# Fitting a minibinder to a COQ10 START domain protein

The starting design is an 89-residue helical minibinder that lies against a largely hydrophobic surface of its target, Coenzyme Q-binding protein COQ10 START domain-containing protein. All structures and binding outcomes here are computed, not measured.

Target sequence: MAQIYKLVQEQRISRPRDKVFTFFCDPRNLDKITPAWLHFRIVDAPESVYRGCLLHYHLRIRGLPITWVSQIVEWDPPNRFVDVQVIGPYKLFHHIHEFLSIETGTLIRDLVYYALPLGWLGRLAHTLFVRRDLQKIFAYRYQKLEELLETR

Starting design: MSISFDDFLNETYESFKKGELEALKELGDEALEYLYSKGLDNDQLFFLIILDQLDKESFKIFKKEAKNNEEGQEEFKSIAEEVKKKLSQ

Computed backbone of the complex, before any changes:
């Protein structure tokens, strides 16, 4: 049975929830919150996100190209959405996005459940670099969302 | 003739780094189509990602962890041989 890992990040943005959620309606905005070292490129995506749509990306890690296809399996504006990996390097990648109205603006909650292929080798890879790389990706996302959403 | 797992691991790591992984990087955007044409499954593609991500320091840790794990050693041998065979055809 594959081990399932969990990453949680919360972020407060001093903007109304509708405005915060609108950022995620345009899939091109994902590029703006993804670190440069991933060489992220959108290959195919709809003009605007909707339930069931597919998002196709290319990534590169030290020159090794990676194909990633996500599907939006829940889309409940302005409250939440969920995307899952359908093609990519993980055995499972399930990303829940929640947007809660709070007195000072919006609380963004990211909850990621993920699993790696290859039993012991996958667990060792998680320990050696995968967990840290995901933490770096979400730290960059945190910084960029603050920059992009807290300014006008 | 049997070789130690440590020797197998070193030879395999260097072989992939200087051979198959270098060739894939030279192919650039065509590397995915090439890997697809060789029939690699998701586990095998992830194995390549692991080897590509390991630097000298993390590889030393990898070797240390593998020494005391016979099941992990067999897992590594099996996947490495399968990938090598597919990419050498």
């Amino acid at each position: 049975m594959a081990q399932i890992y969990k990453l949680v990040q919360e972020q407060r943005i001093s903007r109304p929830r509708d405005k915060v959620f609108t950022f995620f309606c345009d899939p091109r905005n994902l590029d703006k919150i993804t670190p440069a070292w991933l060489h992220f490129r959108i290959v195919d995506a709809p003009e605007s996100v909707y339930r069931g749509c597919l998002l196709h990306y290319h990534l590169r890690i030290r020159g090794l190209p990676i194909t990633w296809v996500s599907q939006i399996v829940e889309w409940d504006p302005p409250n939440r959405f969920v995307d899952v990996q359908v093609i990519g390097p993980y055995k499972l990648f399930h990303h829940i996005h929640e947007f809660l109205s709070i007195e000072t603006g919006t609380l963004i909650r990211d909850l990621v459940y993920y699993a790696l292929p290859l039993g012991w080798l996958g667990r060792l890879a998680h320990t050696l670099f995968v967990r840290r790389d995901l933490q770096k990706i979400f730290a960059y996302r945190y910084q960029k969302l603050e920059e992009l959403l807290e300014t006008r | 003739m049997s070789i130690s797992f440590d020797d197998f691991l070193n030879e395999t790591y260097e072989s992939f780094k200087k051979g198959e992984l270098e060739a894939l990087k030279e192919l650039g955007d065509e590397a995915l189509e090439y890997l697809y044409s060789k029939g690699l499954d998701n586990d095998q593609l992830f194995f390549l990602i692991i080897l590509d991500q390991l630097d000298k320091e993390s590889f030393k840790i990898f070797k240390k962890e593998a020494k005391n794990n016979e099941e992990g050693q067999e897992e590594f041998k099996s996947i490495a041989e399968e990938v090598k065979k597919k990419l050498s055809q």

Binder helices 1 and 2 meet the target strand spanning Leu64 to Thr67. Helix 3 reaches from that strand to the target's Leu116–Leu118 loop and the helix beyond it, where binder helices 4 and 5 gather around target Trp120 and Leu121.

Each trial makes a substitution in the incumbent, the best design so far, and is judged against it.

## Trial 1: A66Q

Problem: Binder Ala66, in helix 4, rests against target Trp120. With A66Q, would the binder hold on more firmly?

Solution: No, the predicted hold is far weaker, and the incumbent stays. Gln66 still meets Trp120, but binder Asp43 and Phe46 lose target Leu118. Glutamine may be too long here, shifting the binder.

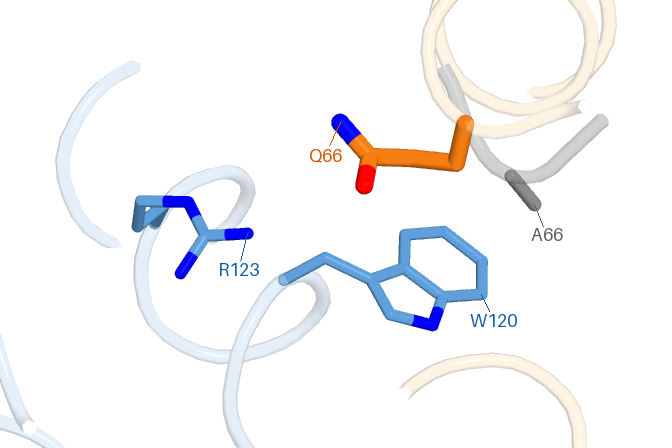
A66Q near target Trp120 and Arg123, with the old binder laid onto the new pose (old side chain gray, new orange, target residues blue). Throughout, dashed lines are the polar contacts of just the one model drawn; a bond that most other predictions lack is treated as absent in the text.

## Trial 2: D52S

Problem: Binder Asp52, in helix 3, lies against target Leu64. Does D52S strengthen binding?

Solution: Yes, predicted binding strengthens, and D52S is carried forward. Ser52 keeps the Leu64 contact, while binder Asp43 gains a hydrogen bond to target Leu118's backbone and binder Asn42 reaches target Pro117. A small neutral group is probably easier to bury beside leucine than a carboxylate.

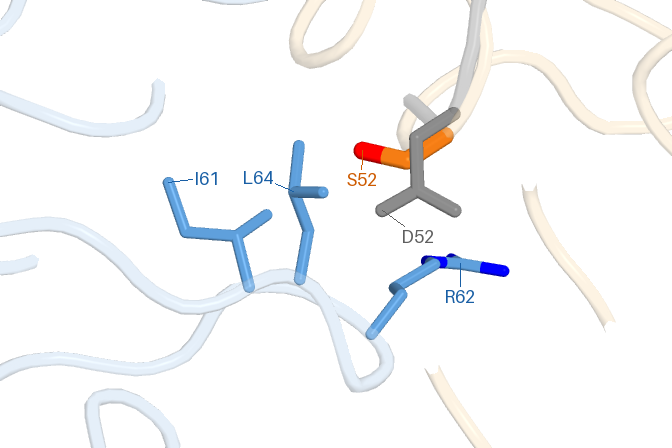
D52S with target Ile61, Arg62 and Leu64.

## Trial 3: F62S

Problem: Binder Phe62, in helix 4, nestles among target Leu121, Leu124 and Leu128. After F62S, how well does the design bind?

Solution: Far less well, according to the prediction, so Phe62 stays. The variant cannot be placed reliably on the target. Serine is presumably too small and polar to cover the leucine patch.

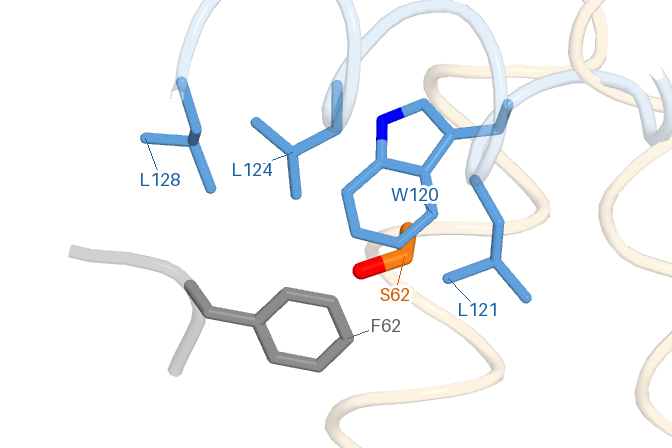
F62S laid onto the earlier pose, with target Trp120, Leu121, Leu124 and Leu128.

## Trial 4: F76D

Problem: Binder Phe76, in helix 5, contacts target Leu121. True or false: F76D would boost affinity.

Solution: False; computed affinity drops sharply, and the incumbent stands. No dependable bound arrangement emerges. Replacing the ring with a charge likely spoils hydrophobic packing and may also unsettle the binder's fold.

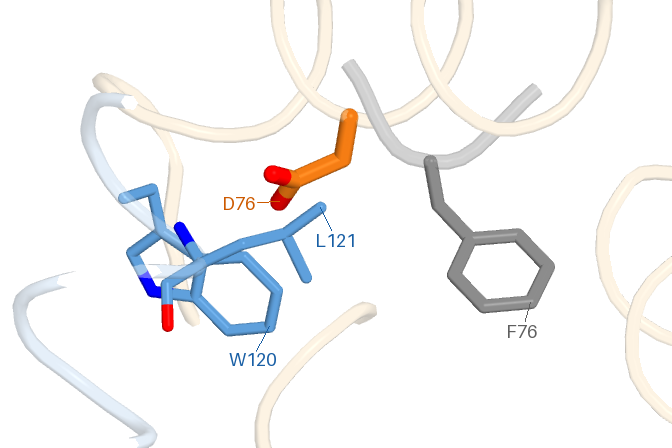
F76D laid onto the earlier pose, with target Trp120 and Leu121.

## Trial 5: A66Y

Problem: Binder Ala66 offers target Trp120 just a methyl group. What happens to binding with A66Y?

Solution: Modelled binding gets much weaker, so alanine remains. Tyr66 touches Trp120, but binder Asp43 loses its hydrogen bond to target Leu118, and binder Leu32 leaves target Thr67. Like glutamine, tyrosine may extend too far for the binder to settle.

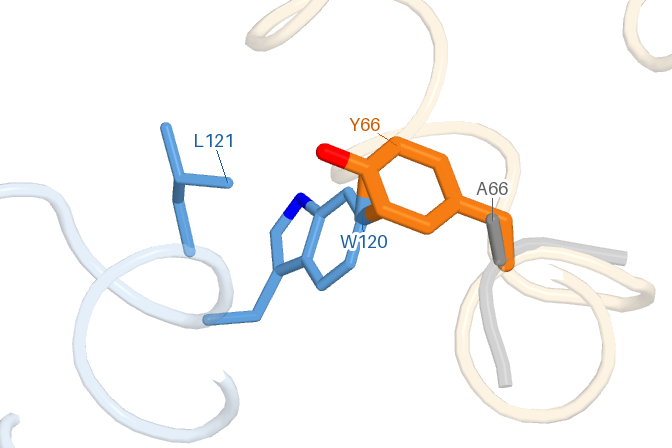
A66Y near target Trp120 and Leu121, with the old binder laid onto the new pose.

## Trial 6: L24Y

Problem: Binder Leu24, in helix 1, grazes target Gly63 and Leu64. Would L24Y give a firmer hold?

Solution: No, a far looser one is predicted, and Leu24 stays. Tyr24 only brushes target Leu64 and Pro65, while binder Ala31 loses Pro65. The larger ring seems to disturb its neighbours while adding little packing itself.

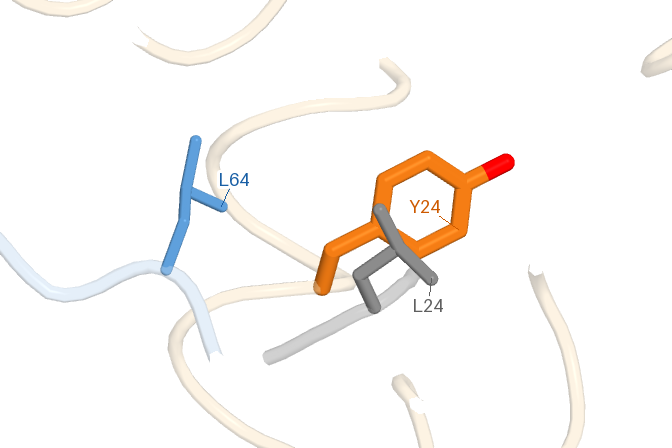
L24Y beside target Leu64.

## Trial 7: A31F

Problem: Binder Ala31, in helix 2, sits against target Pro65. Does A31F tighten the binder's grip?

Solution: No, computed binding weakens greatly, and the substitution is dropped. Phe31 finds no consistent target partner, and neighbouring binder Leu32 loses target His58 and Thr67. The ring probably cannot fit where the methyl group does.

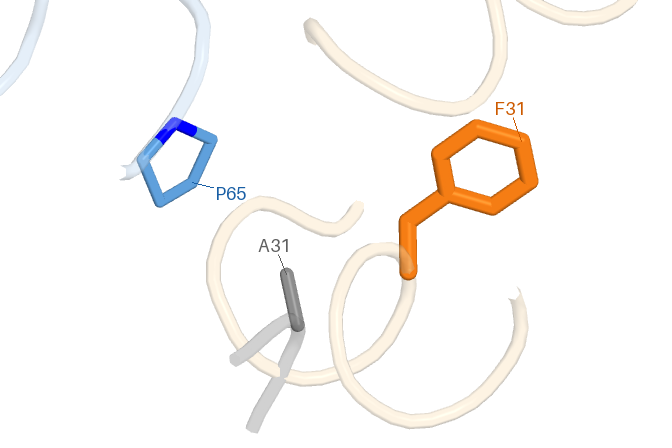
A31F beside target Pro65.

## Trial 8: N69I

Problem: Binder Asn69, in the loop between helices 4 and 5, touches target Trp120. How well does the design bind after N69I?

Solution: Much less well, the prediction says, so Asn69 remains. Ile69 still meets Trp120, but binder Asn42 loses target Pro117 and binder Ser52 loses target Leu64. Isoleucine's branching near the backbone may reshape the loop, though the local contacts do not explain the drop.

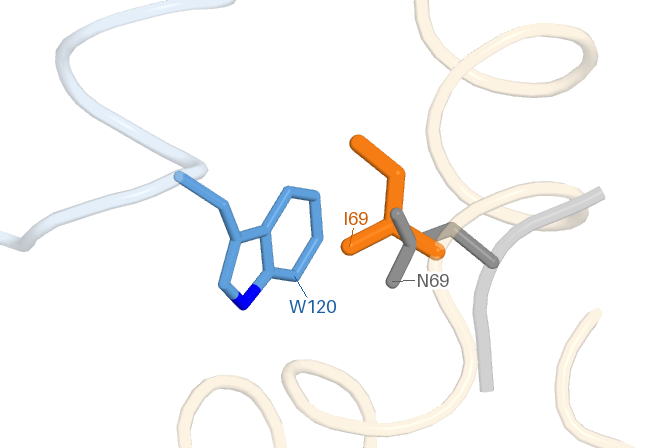
N69I beside target Trp120.

## Trial 9: D29K

Problem: Binder Asp29, in the loop before helix 2, makes glancing contact with target Arg60. True or false: D29K would raise affinity.

Solution: False; predicted affinity falls steeply, and the incumbent holds. Lys29 has no lasting target contact, and binder Glu75 loses its hydrogen bond to target Gly119's backbone. Reversing the charge plausibly turns attraction to Arg60 into repulsion.

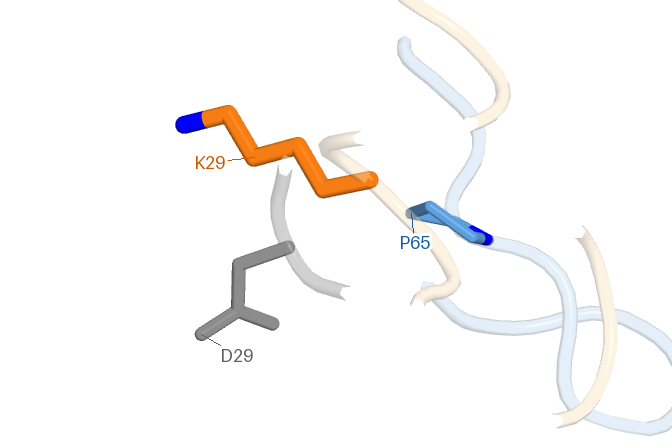
D29K near target Pro65, with the old binder laid onto the new pose.

## Trial 10: K25N

Problem: Binder Lys25, in helix 1, leans on target Gly63. What does K25N do to binding?

Solution: Predicted binding improves, making D52S+K25N the incumbent. Asn25 hydrogen-bonds to target Arg60, and binder Leu35 picks up target Leu64. The benefit likely comes from trading a positive charge near arginine for an amide that can accept its hydrogen bond.

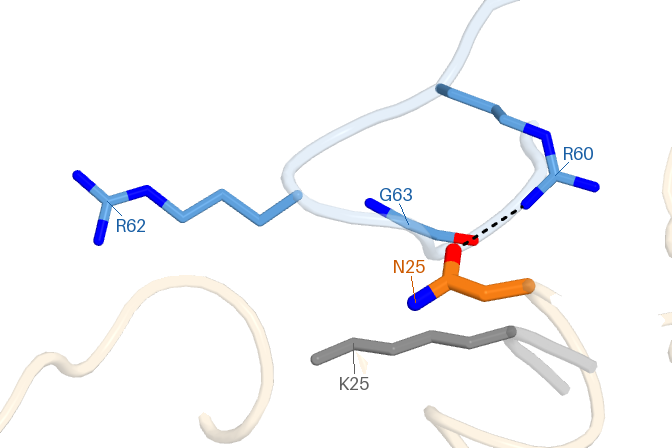
K25N with target Arg60, Arg62 and Gly63.

## Trial 11: F46W

Problem: Binder Phe46, in helix 3, fits against target Leu116, Pro117 and Ala125. Would the binder hold more firmly with F46W?

Solution: No, it is expected to hold far less firmly, so Phe46 stays. Trp46 contacts target Ile61, Pro89 and Phe129 instead, and binder helices 1 and 2 lose contacts. The indole appears too large for phenylalanine's niche.

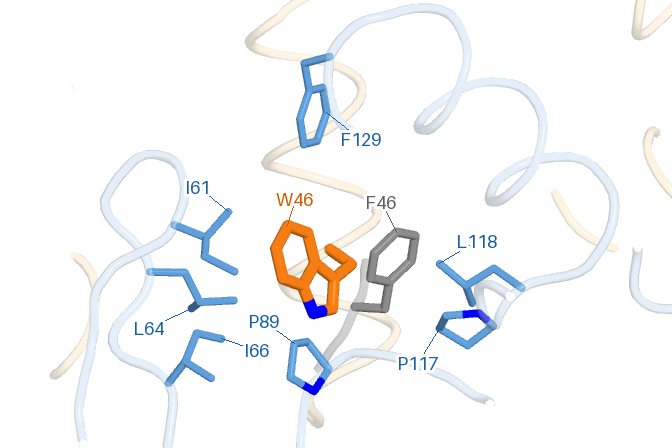
F46W among target Ile61, Pro89, Pro117, Leu118 and Phe129.

## Trial 12: Y36R

Problem: Binder Tyr36, in helix 2, touches target Thr67 and hydrogen-bonds to its backbone. Does Y36R strengthen binding?

Solution: No, modelled binding stays roughly where it was, and the incumbent is retained. Arg36 makes no persistent target contact, and binder Leu32 also loses Thr67. This suggests that the Thr67 edge contributes relatively little.

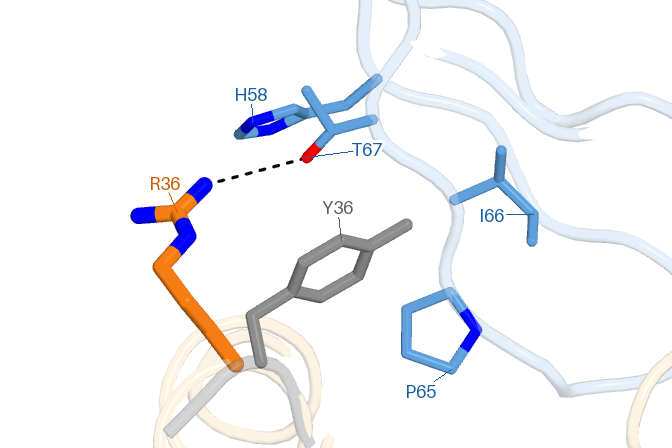
Y36R with target His58, Pro65, Ile66 and Thr67.

## Trial 13: G72M

Problem: Binder Gly72, in helix 5, only just reaches target Trp120. After G72M, how well does the design bind?

Solution: Far worse, by the prediction, so glycine stays. Met72 contacts target Trp120, Leu121 and Leu124, but binder Glu65 and Ala66 lose Trp120. Methionine may act as a wedge, making contacts at the expense of helix 4.

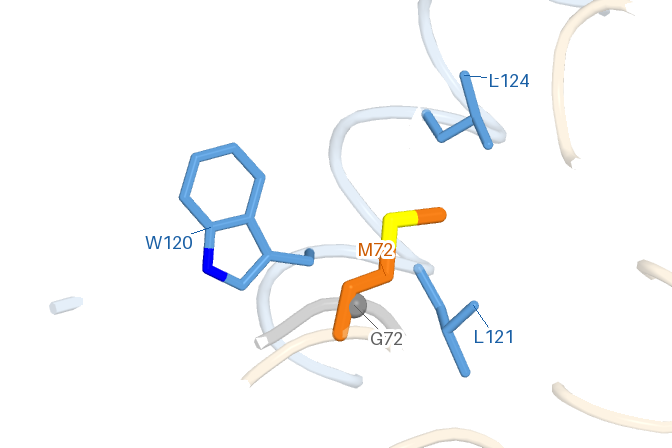
G72M with target Trp120, Leu121 and Leu124.

## Trial 14: A66V

Problem: Binder Ala66 still lies against target Trp120. True or false: A66V would increase affinity.

Solution: True, computed affinity rises, and A66V joins the incumbent. Val66 keeps the Trp120 contact, binder Asn69 gains a hydrogen bond to that tryptophan, and binder Phe46 reaches target Leu118, although binder Leu24 and Ala31 lose target Pro65. Valine probably adds hydrophobic surface without the length of glutamine or tyrosine.

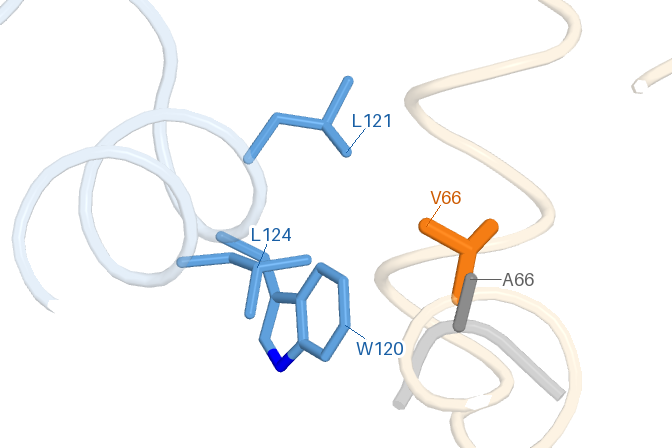
A66V with target Trp120, Leu121 and Leu124.

## Trial 15: D43S

Problem: Binder Asp43, in helix 3, rests on target Leu118 and hydrogen-bonds to its backbone. What happens to binding with D43S?

Solution: Predicted binding is roughly unchanged, and the incumbent stays. Ser43 still touches Leu118 but lacks the hydrogen bond. That bond may do little more than repay the cost of stripping water from aspartate.

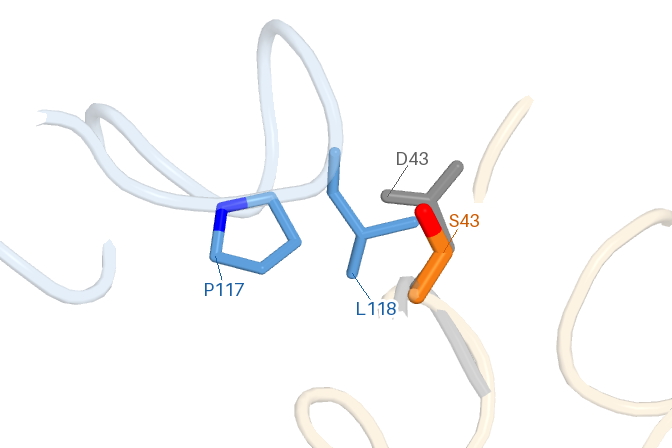
D43S with target Pro117 and Leu118.

## What this target wants

The best design is D52S+K25N+A66V, predicted to bind far better than the start, with a confidently modelled interface.

Final design: MSISFDDFLNETYESFKKGELEALNELGDEALEYLYSKGLDNDQLFFLIILSQLDKESFKIFKKEVKNNEEGQEEFKSIAEEVKKKLSQ

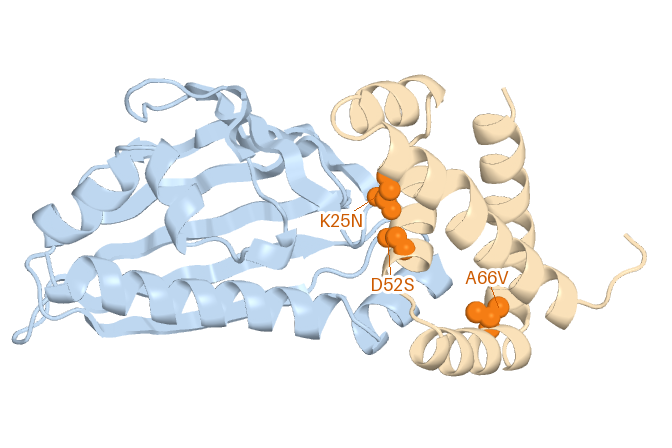
The final complex, with the target pale blue, the binder pale orange and the substituted side chains as orange spheres.

The predictions favor a hydrophobic centre. Binder Phe62 and Phe76 cover the leucine-rich target helix around Leu121, and binder Phe46 fits the adjoining loop. Binder Ile49 and Ile50 extend this packing, and binder Glu75 hydrogen-bonds to the target backbone from Gly119 to Leu121, though these binder positions are untested.

Beside target Trp120, they favor a compact hydrophobic valine at binder position 66, asparagine over isoleucine at 69, and glycine over methionine at 72. Near target Arg60 and Arg62, they favor small, neutral polar groups: in the final model, binder Asn25 hydrogen-bonds to Arg60 and binder Ser52 to target Ile61's backbone. Binder positions 36 and 43 appear more tolerant.

The predictions argue against positive charge near target Arg60, polar replacements for binder Phe62 or Phe76, and bulkier aromatic side chains at binder positions 24, 31, 46 and 66. They favor side chains that fit the available space and leave the hydrophobic centre intact.